Biochemist: Which surface of the flagellar assembly factor FliW does this antibody Fv cover? Here are the sequences.

Target: MKRYVFIEETAYAPFLWMQSLEDPHLCFVVVNPLEFLASYQIDVKPVEIQSLELSDLSQARILSIVVVREDPALITANLQGPLIINPATCQGKQVVLLTDRYHTRHYILQEAGQLQSEAPDTRGE

Starting design: VH: EVQLVESGGGLVQPGGSLRLSCAASGFTSGLFSMTWVRQAPGKGLEWIGYIRLYDGNAYYASWAKSRSTISRDTSKNTVYLQMGSLRAEDMAVYYCARVIPIHRGRLDAWGQGTTVTVSS VL: AIRMTQSPSSFSASTGDRVTITCQASESISNELSWYQQKPGKAPKLLIYYASKLQSGVPSRFSGSGSGTDFTLTISSLQPEDFATYYCAQFDISSTITIVFGGGTKVEIK

A model of the two together, with the target as the first chain:
Amino acid sequence: MKRYVFIEETAYAPFLWMQSLEDPHLCFVVVNPLEFLASYQIDVKPVEIQSLELSDLSQARILSIVVVREDPALITANLQGPLIINPATCQGKQVVLLTDRYHTRHYILQEAGQLQSEAPDTRGE
Amino acid sequence: EVQLVESGGGLVQPGGSLRLSCAASGFTSGLFSMTWVRQAPGKGLEWIGYIRLYDGNAYYASWAKSRSTISRDTSKNTVYLQMGSLRAEDMAVYYCARVIPIHRGRLDAWGQGTTVTVSS
Amino acid sequence: AIRMTQSPSSFSASTGDRVTITCQASESISNELSWYQQKPGKAPKLLIYYASKLQSGVPSRFSGSGSGTDFTLTISSLQPEDFATYYCAQFDISSTITIVFGGGTKVEIK
Repeated sequence: MKRYVFIEETAYAPFLWMQSLEDPHLCFVVVNPLEFLASYQIDVKPVEIQSLELSDLSQARILSIVVVREDPALITANLQGPLIINPATCQGKQVVLLTDRYHTRHYILQEAGQLQSEAPDTRGE
Repeated sequence: EVQLVESGGGLVQPGGSLRLSCAASGFTSGLFSMTWVRQAPGKGLEWIGYIRLYDGNAYYASWAKSRSTISRDTSKNTVYLQMGSLRAEDMAVYYCARVIPIHRGRLDAWGQGTTVTVSS
Repeated sequence: AIRMTQSPSSFSASTGDRVTITCQASESISNELSWYQQKPGKAPKLLIYYASKLQSGVPSRFSGSGSGTDFTLTISSLQPEDFATYYCAQFDISSTITIVFGGGTKVEIK
């Protein structure tokens, strides 16, 4: 089991750093996917959440890993493989969703008025 | 395409107030921050304040804190600057600018500015 | 609060000249220093961020350098469209959010 620490900075909100405690060169940018996709739904096998000592997902924190690019239009989040975290135990894991409606490279900084009709997962990767 | 359009400038009287709007398009609400910067005639750029669109929390330059309010309306994708107790030195072009939090330390998109004139 | 001092406040140059503009912070800062170009009647435009990184679409004749307290913007060969005013800015995010601009440097045609 690998250990991470989340780093919150005032100007980074809603984004967080997830820094590995074992490898100083391993750091991820993460964000709650509901900040850019209100319709986001997590459909996982019950065994995935039971291993985190959760009774249901309402108690979990949900984060998506972000791939940062110099061109903001190319910044993506992995919506198929969210991180599910039990805040009571500080245990988390990356899970793969049962649905195929999401992708690993969902564009997150696209035009706001097109989110439902042109979700970033329709642009292809 | 990212666009920021300021409006609400014009002629105001000393002691009066202003309410400026910055309408944003081309980016997702909740993932950005916005800032207000002004420039008096013939002078440099002066920061006023900053708002996180995520939660609406605002931060101000010390000189602006007592008489300024920055707010948002996420349904209109618009940020506002209200400033009271106006003086001649508040005469300026007022700009809004975008900050992408994961690209912070830069103001990568600016509006065209809106001019506030303070009469005698 | 951190102060940003730009030098010179103005100068005249010819097309083709190498131009150097400096920005000095009153105390050591991180690399979150950026450079902006502003032409008369126009909004500022981002050139350089993180002290030395070139913004997309900015010509390679622009470069930034420095760390700590001393930062430099260089234009290797001045072009007609480069006559403008240049500003540095420091974005302090340590415990609150503060943005501090330098006083500006006006580059005029000789």

I'll mark heavy-chain residues H: and light-chain residues L:, numbered sequentially along each chain, and leave target residues unprefixed.

Structural biologist: It covers a patch of loops and short helices. Nonpolar residues including F15, F36, V68, I75 and L109 lie among the acidic E9, E35, E70 and E111. The heavy-chain loops do most of the touching, while CDR-L3 reaches T10 and A11. Every structure and binding outcome here is computed, with nothing measured at the bench.

Biochemist: Each round is compared with the incumbent, the best design so far. I claim H:F32E with H:I100E makes a better binder. Do you agree?

Structural biologist: I disagree; predicted binding is far worse. H:F32 rests against L109, and H:I100 against P72 and L109. The variant has no reliable placement, so its contacts can't be read. Carboxylates probably suit this greasy spot poorly, though I can't divide the blame.

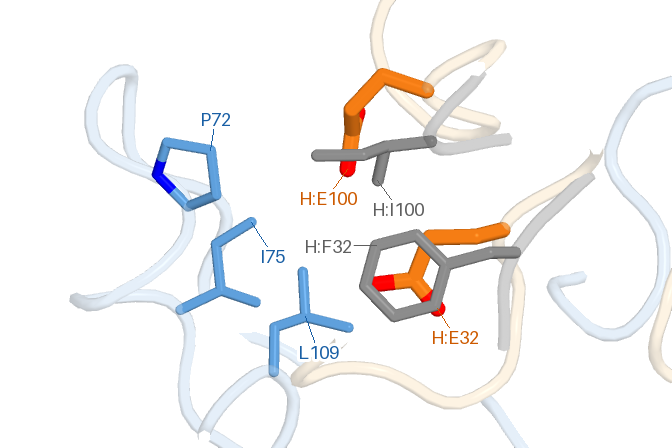
H:F32E and H:I100E near P72, I75 and L109, overlaid on the earlier pose, with old side chains gray, new ones orange and target residues blue. In every panel, a dashed line is a polar contact in that particular model; the text goes by what most predictions agree on, which may be fewer bonds.

Biochemist: Does H:Y54E impair binding?

Structural biologist: Yes, severely, in the prediction. The CDR-H2 tyrosine lies against P14 and E35, and with glutamate the docking becomes uncertain. A negative charge beside E35 plausibly causes repulsion.

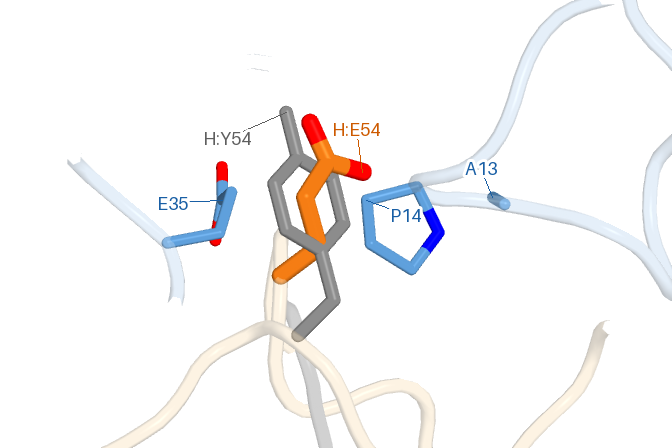
H:Y54E beside A13, P14 and E35.

Biochemist: Is the H:Y50F variant a weaker or stronger partner?

Structural biologist: Weaker, it appears from the model. The tyrosine only grazes A11, and phenylalanine keeps no consistent contact, while H:R104 gains a hydrogen bond to Y12. Those contacts don't explain the cost of removing the hydroxyl.

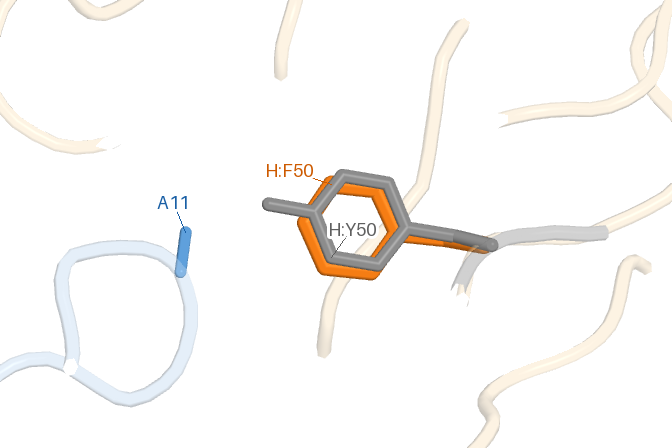
H:Y50F beside A11.

Biochemist: Suppose I say H:F27I with H:Y59R beats the incumbent.

Structural biologist: I'd disagree; it is predicted to bind far worse. H:F27 skims L109, Q110 and E111, while H:Y59 leans on T10. No dependable complex emerges. Either ring might support its loop or the interface, but this pair can't tell us which matters.

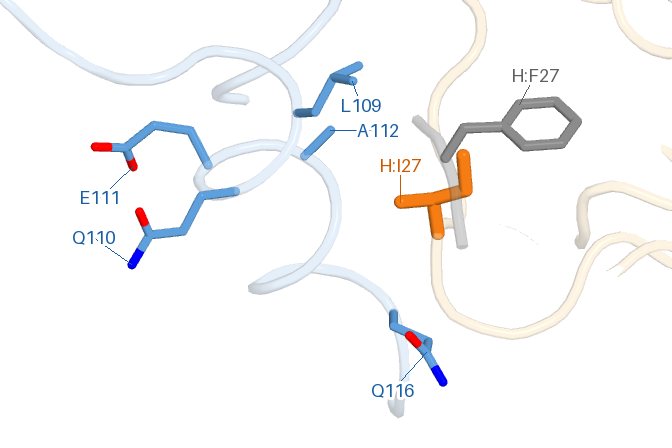
H:F27I near L109, Q110 and E111.

Biochemist: Take H:Y54Q with H:R104Y. Does binding suffer?

Structural biologist: Yes, heavily, by the computation, and the binder's position is left in doubt. Besides replacing the ring against P14 and E35, this removes the charge H:R104 uses for its salt bridge with E9. Losing that bridge may hurt, so glutamine can't be judged alone.

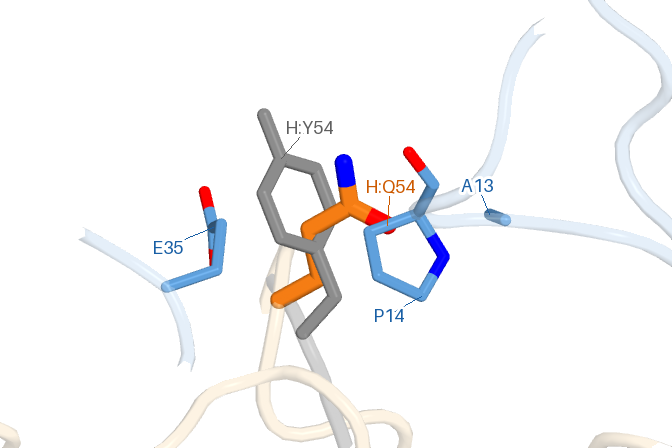
H:Y54Q beside A13, P14 and E35.

Biochemist: With H:G26R and H:F27R, is it weaker or stronger?

Structural biologist: Apparently neither; predicted binding is about equal. The original CDR-H1 residues brush L109, Q110 and E111. Now H:R26 touches G113 and Q114, hydrogen-bonding to the G113 backbone, and the H:R27 backbone bonds to Q114. H:S29 and H:F32 also gain contacts, but H:T28 leaves F36 and H:I100 leaves L109. Gains and losses may cancel, and the incumbent stays.

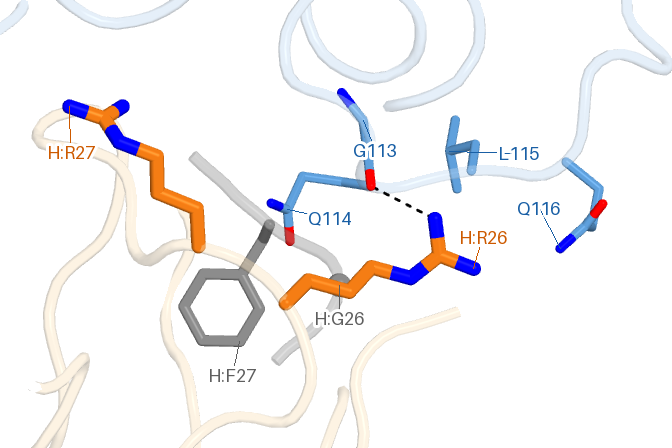
H:G26R and H:F27R near G113 and Q114, with the old binder overlaid on the new pose.

Biochemist: My claim is that H:S29R with H:L31Y improves binding. Agreed?

Structural biologist: No, the prediction is far worse, without a trustworthy pose. H:S29 has no stable contact, but H:L31 nestles among F15, E35, F36, I108 and L109. Tyrosine may be too bulky for that hollow, although the arginine could also contribute.

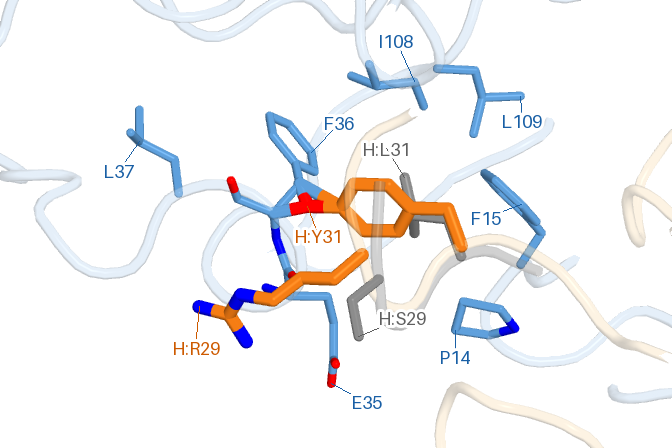
H:S29R and H:L31Y near F15, E35, F36, I108 and L109.

Biochemist: Do H:G30P and H:I102T together impair binding?

Structural biologist: Yes, it is expected to fall sharply, and the binder finds no convincing position. H:G30 just brushes P14 and E35, whereas H:I102 in CDR-H3 fits against F15, V68 and I75. Threonine would bring a hydroxyl into nonpolar surroundings, and proline would restrict the CDR-H1 backbone. Either could be responsible.

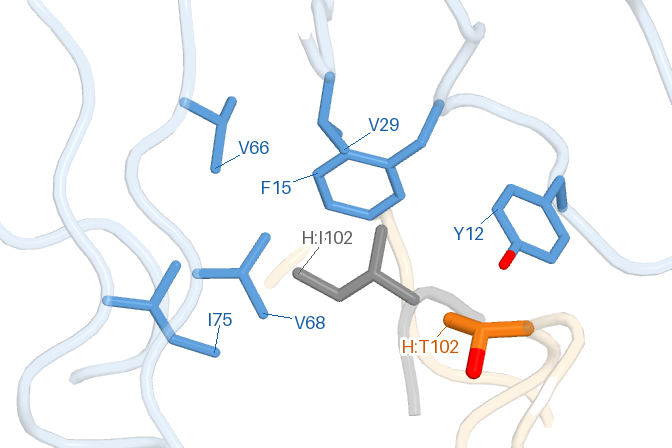
H:I102T near F15, V68 and I75, overlaid on the earlier pose.

Biochemist: Do H:F27L and H:L31N give a weaker or stronger partner?

Structural biologist: Much weaker, the model suggests, with no settled pose. H:F27 is peripheral, but asparagine at H:31 would put an amide into the hollow by F15 and L109. Together with the tyrosine variant, that hints at a need for leucine's size and hydrophobicity, though neither change comes alone.

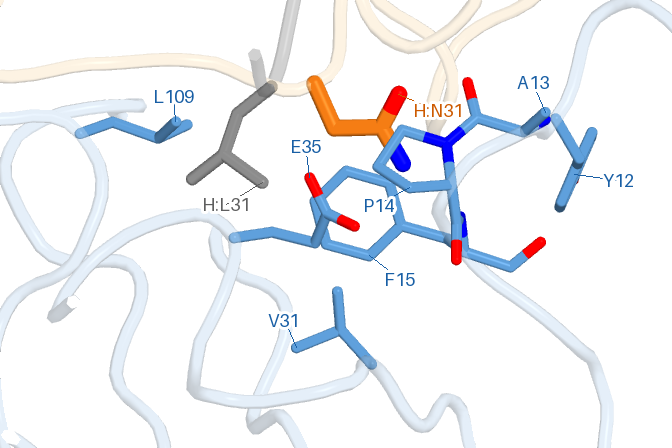
H:L31N near F15, E35 and L109, overlaid on the earlier pose.

Biochemist: I propose that L:S95T makes a better binder. Agree or disagree?

Structural biologist: Disagree; its computed binding is worse. The CDR-L3 serine's faint touch on T10 disappears, and H:I100 loses L109. The extra methyl might nudge the binder, but the contacts offer no clear cause.

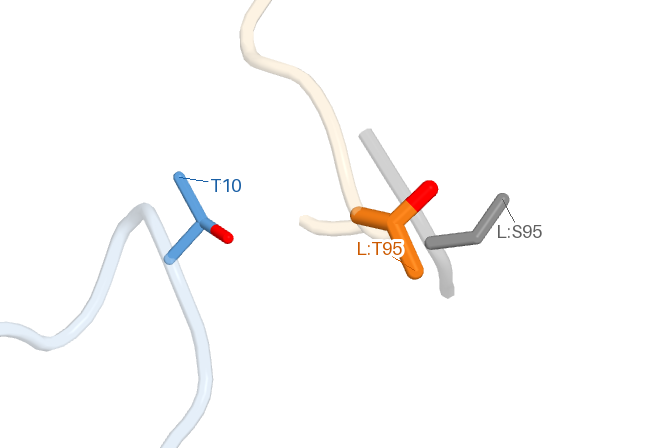
L:S95T beside T10.

Biochemist: And H:Y50R with L:Y49S: is binding impaired?

Structural biologist: Yes, according to the prediction. Where tyrosine grazed A11, H:R50 hydrogen-bonds to its backbone. Framework position L:49 remains at the fringe of E70. H:R106 gains a bond to the E70 backbone, but H:T28 loses F36. Added hydrogen bonds evidently don't guarantee an improvement.

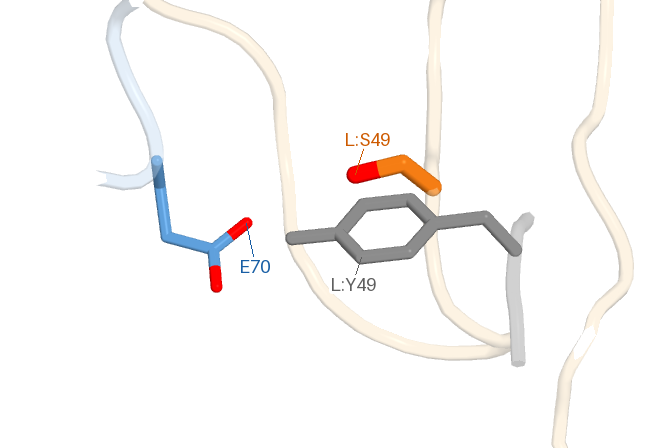
L:Y49S beside E70.

Biochemist: Is H:Y54N weaker or stronger?

Structural biologist: Stronger, it appears in the model, so it becomes the incumbent. Asparagine keeps P14 and lets go of E35. Elsewhere, H:R106 meets P72 and bonds to the E70 backbone, and L:K53 forms a salt bridge with E70, while H:I100 loses L109 and H:P101 loses F15. I infer that a short, neutral side chain lets the binder settle differently. Glutamate and glutamine are both longer, and glutamate is also charged.

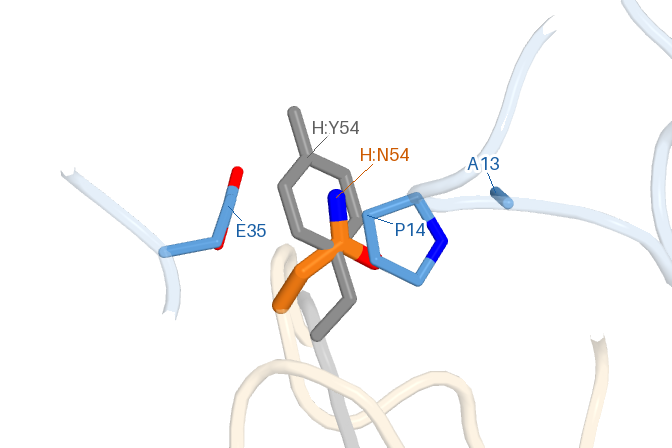
H:Y54N beside A13, P14 and E35.

Biochemist: On that background, I claim H:G30S with H:F32Y binds better still.

Structural biologist: I agree, as a prediction, and both are carried forward. Glycine scarcely reached P14 and E35; serine hydrogen-bonds to the E35 backbone. Tyrosine keeps phenylalanine's contact with L109 and adds a bond to its backbone. Each hydroxyl seems to find a partner without sacrificing packing, but their shares are unknown.

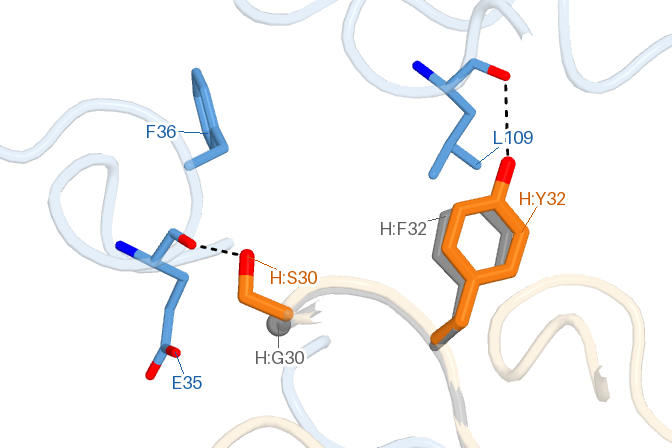
H:G30S and H:F32Y near E35, F36 and L109.

Biochemist: Is binding impaired by H:H103F with L:I93T?

Structural biologist: Not at all; it is predicted to be enhanced, giving a new incumbent. The histidine touches E70 and bonds to the R69 backbone. Phenylalanine gives up that bond, keeps E70 and reaches V68 and I75. L:T93 sits against A11 as isoleucine did. Better nonpolar coverage is a plausible reason, though neither change is isolated.

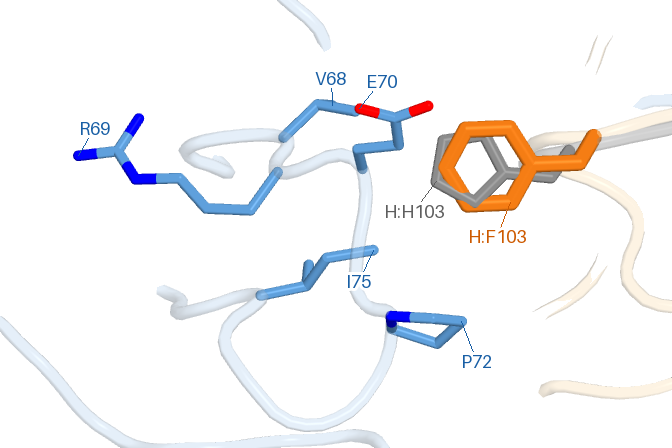
H:H103F near V68, R69, E70 and I75.

Biochemist: What about H:R52S with H:R98M, weaker or stronger?

Structural biologist: Far weaker, by the prediction. In the incumbent, H:R52 bonds to the T10 backbone and lies against A13, and H:R98 makes a salt bridge with E111. Neither replacement holds a lasting contact, and H:V2 and H:G26 lose E111 and A112, respectively. New contacts from H:N54 to E35 and H:P101 to F15 apparently can't compensate, nor can moving acidic H:D108 away from E111.

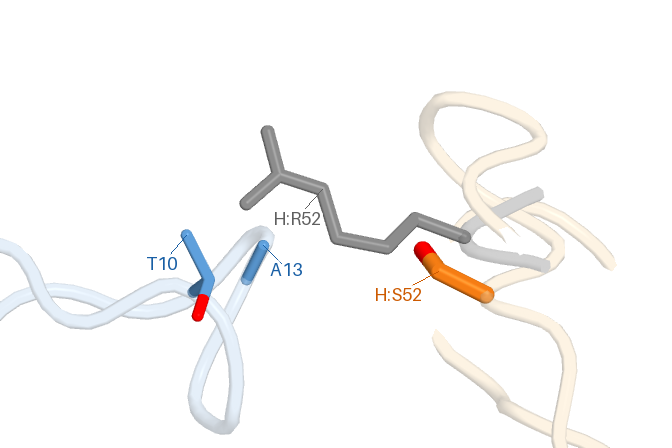
H:R52S beside T10 and A13.

Biochemist: I claim H:G26A with H:R52M outdoes the incumbent. Agree?

Structural biologist: I disagree; modelled binding is far worse. Methionine lies along T10, A11 and A13, but its side chain can't donate arginine's hydrogen bond. Alanine loses glycine's backbone bond with A112 and merely skims E111 and L115. H:Y32 regains its intermittent bond to L109, yet that isn't enough. Both H:R52 replacements lose the T10 bond, which suggests it matters, though each has a companion change.

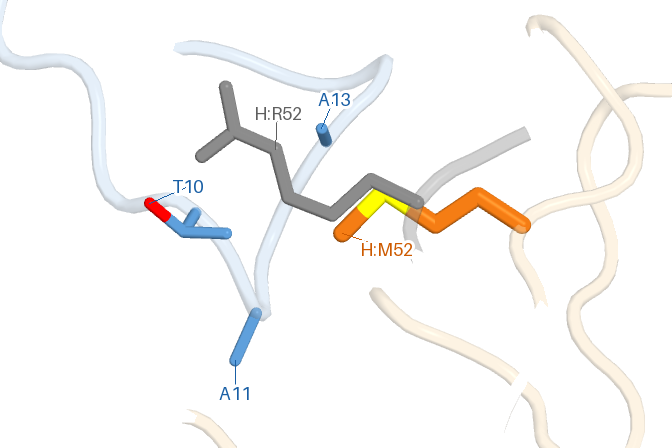
H:R52M beside T10, A11 and A13.

Biochemist: Which design comes out best overall?

Structural biologist: The one carrying H:Y54N, H:G30S, H:F32Y, H:H103F and L:I93T. It is predicted to bind far better than the start, with a confidently modelled interface.

Its sequence is: VH: EVQLVESGGGLVQPGGSLRLSCAASGFTSSLYSMTWVRQAPGKGLEWIGYIRLNDGNAYYASWAKSRSTISRDTSKNTVYLQMGSLRAEDMAVYYCARVIPIFRGRLDAWGQGTTVTVSS VL: AIRMTQSPSSFSASTGDRVTITCQASESISNELSWYQQKPGKAPKLLIYYASKLQSGVPSRFSGSGSGTDFTLTISSLQPEDFATYYCAQFDTSSTITIVFGGGTKVEIK

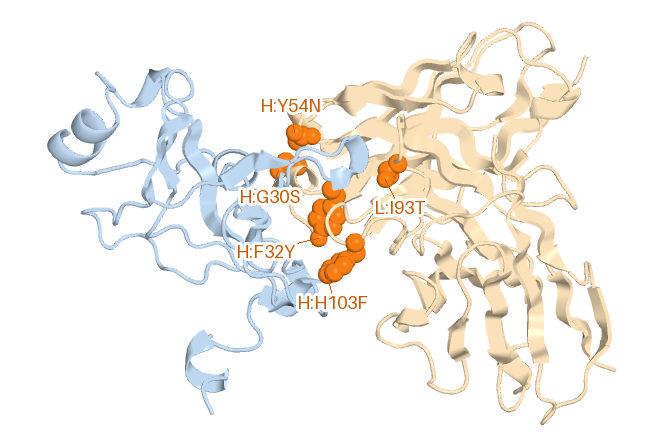
The final complex, with the target pale blue, the binder pale orange and side chains that differ from the start as orange spheres.

Biochemist: So what does this target want from a binder?

Structural biologist: The predictions favor a nonpolar core: H:L31 against F15, F36, I108 and L109, H:I100 on P72, H:I102 against Y12, F15 and V68, and H:F103 over V68 and I75. An aromatic ring at H:32 covers L109, while H:Y59 and CDR-L3 cover T10 and A11.

Around that core, they favor arginines with specific partners: H:R104 with E9, H:R98 with E111 and H:R52 with the T10 backbone. Short, neutral polar side chains suit the region by P14 and E35, namely asparagine at H:54 and serine at H:30.

They argue against acid beside E35, polar or charged replacements for the core's aliphatic residues, extra bulk at H:31, and removing those arginines, although much of that evidence comes from paired changes. Even lightly touching H:Y50 and L:S95 seem best left alone.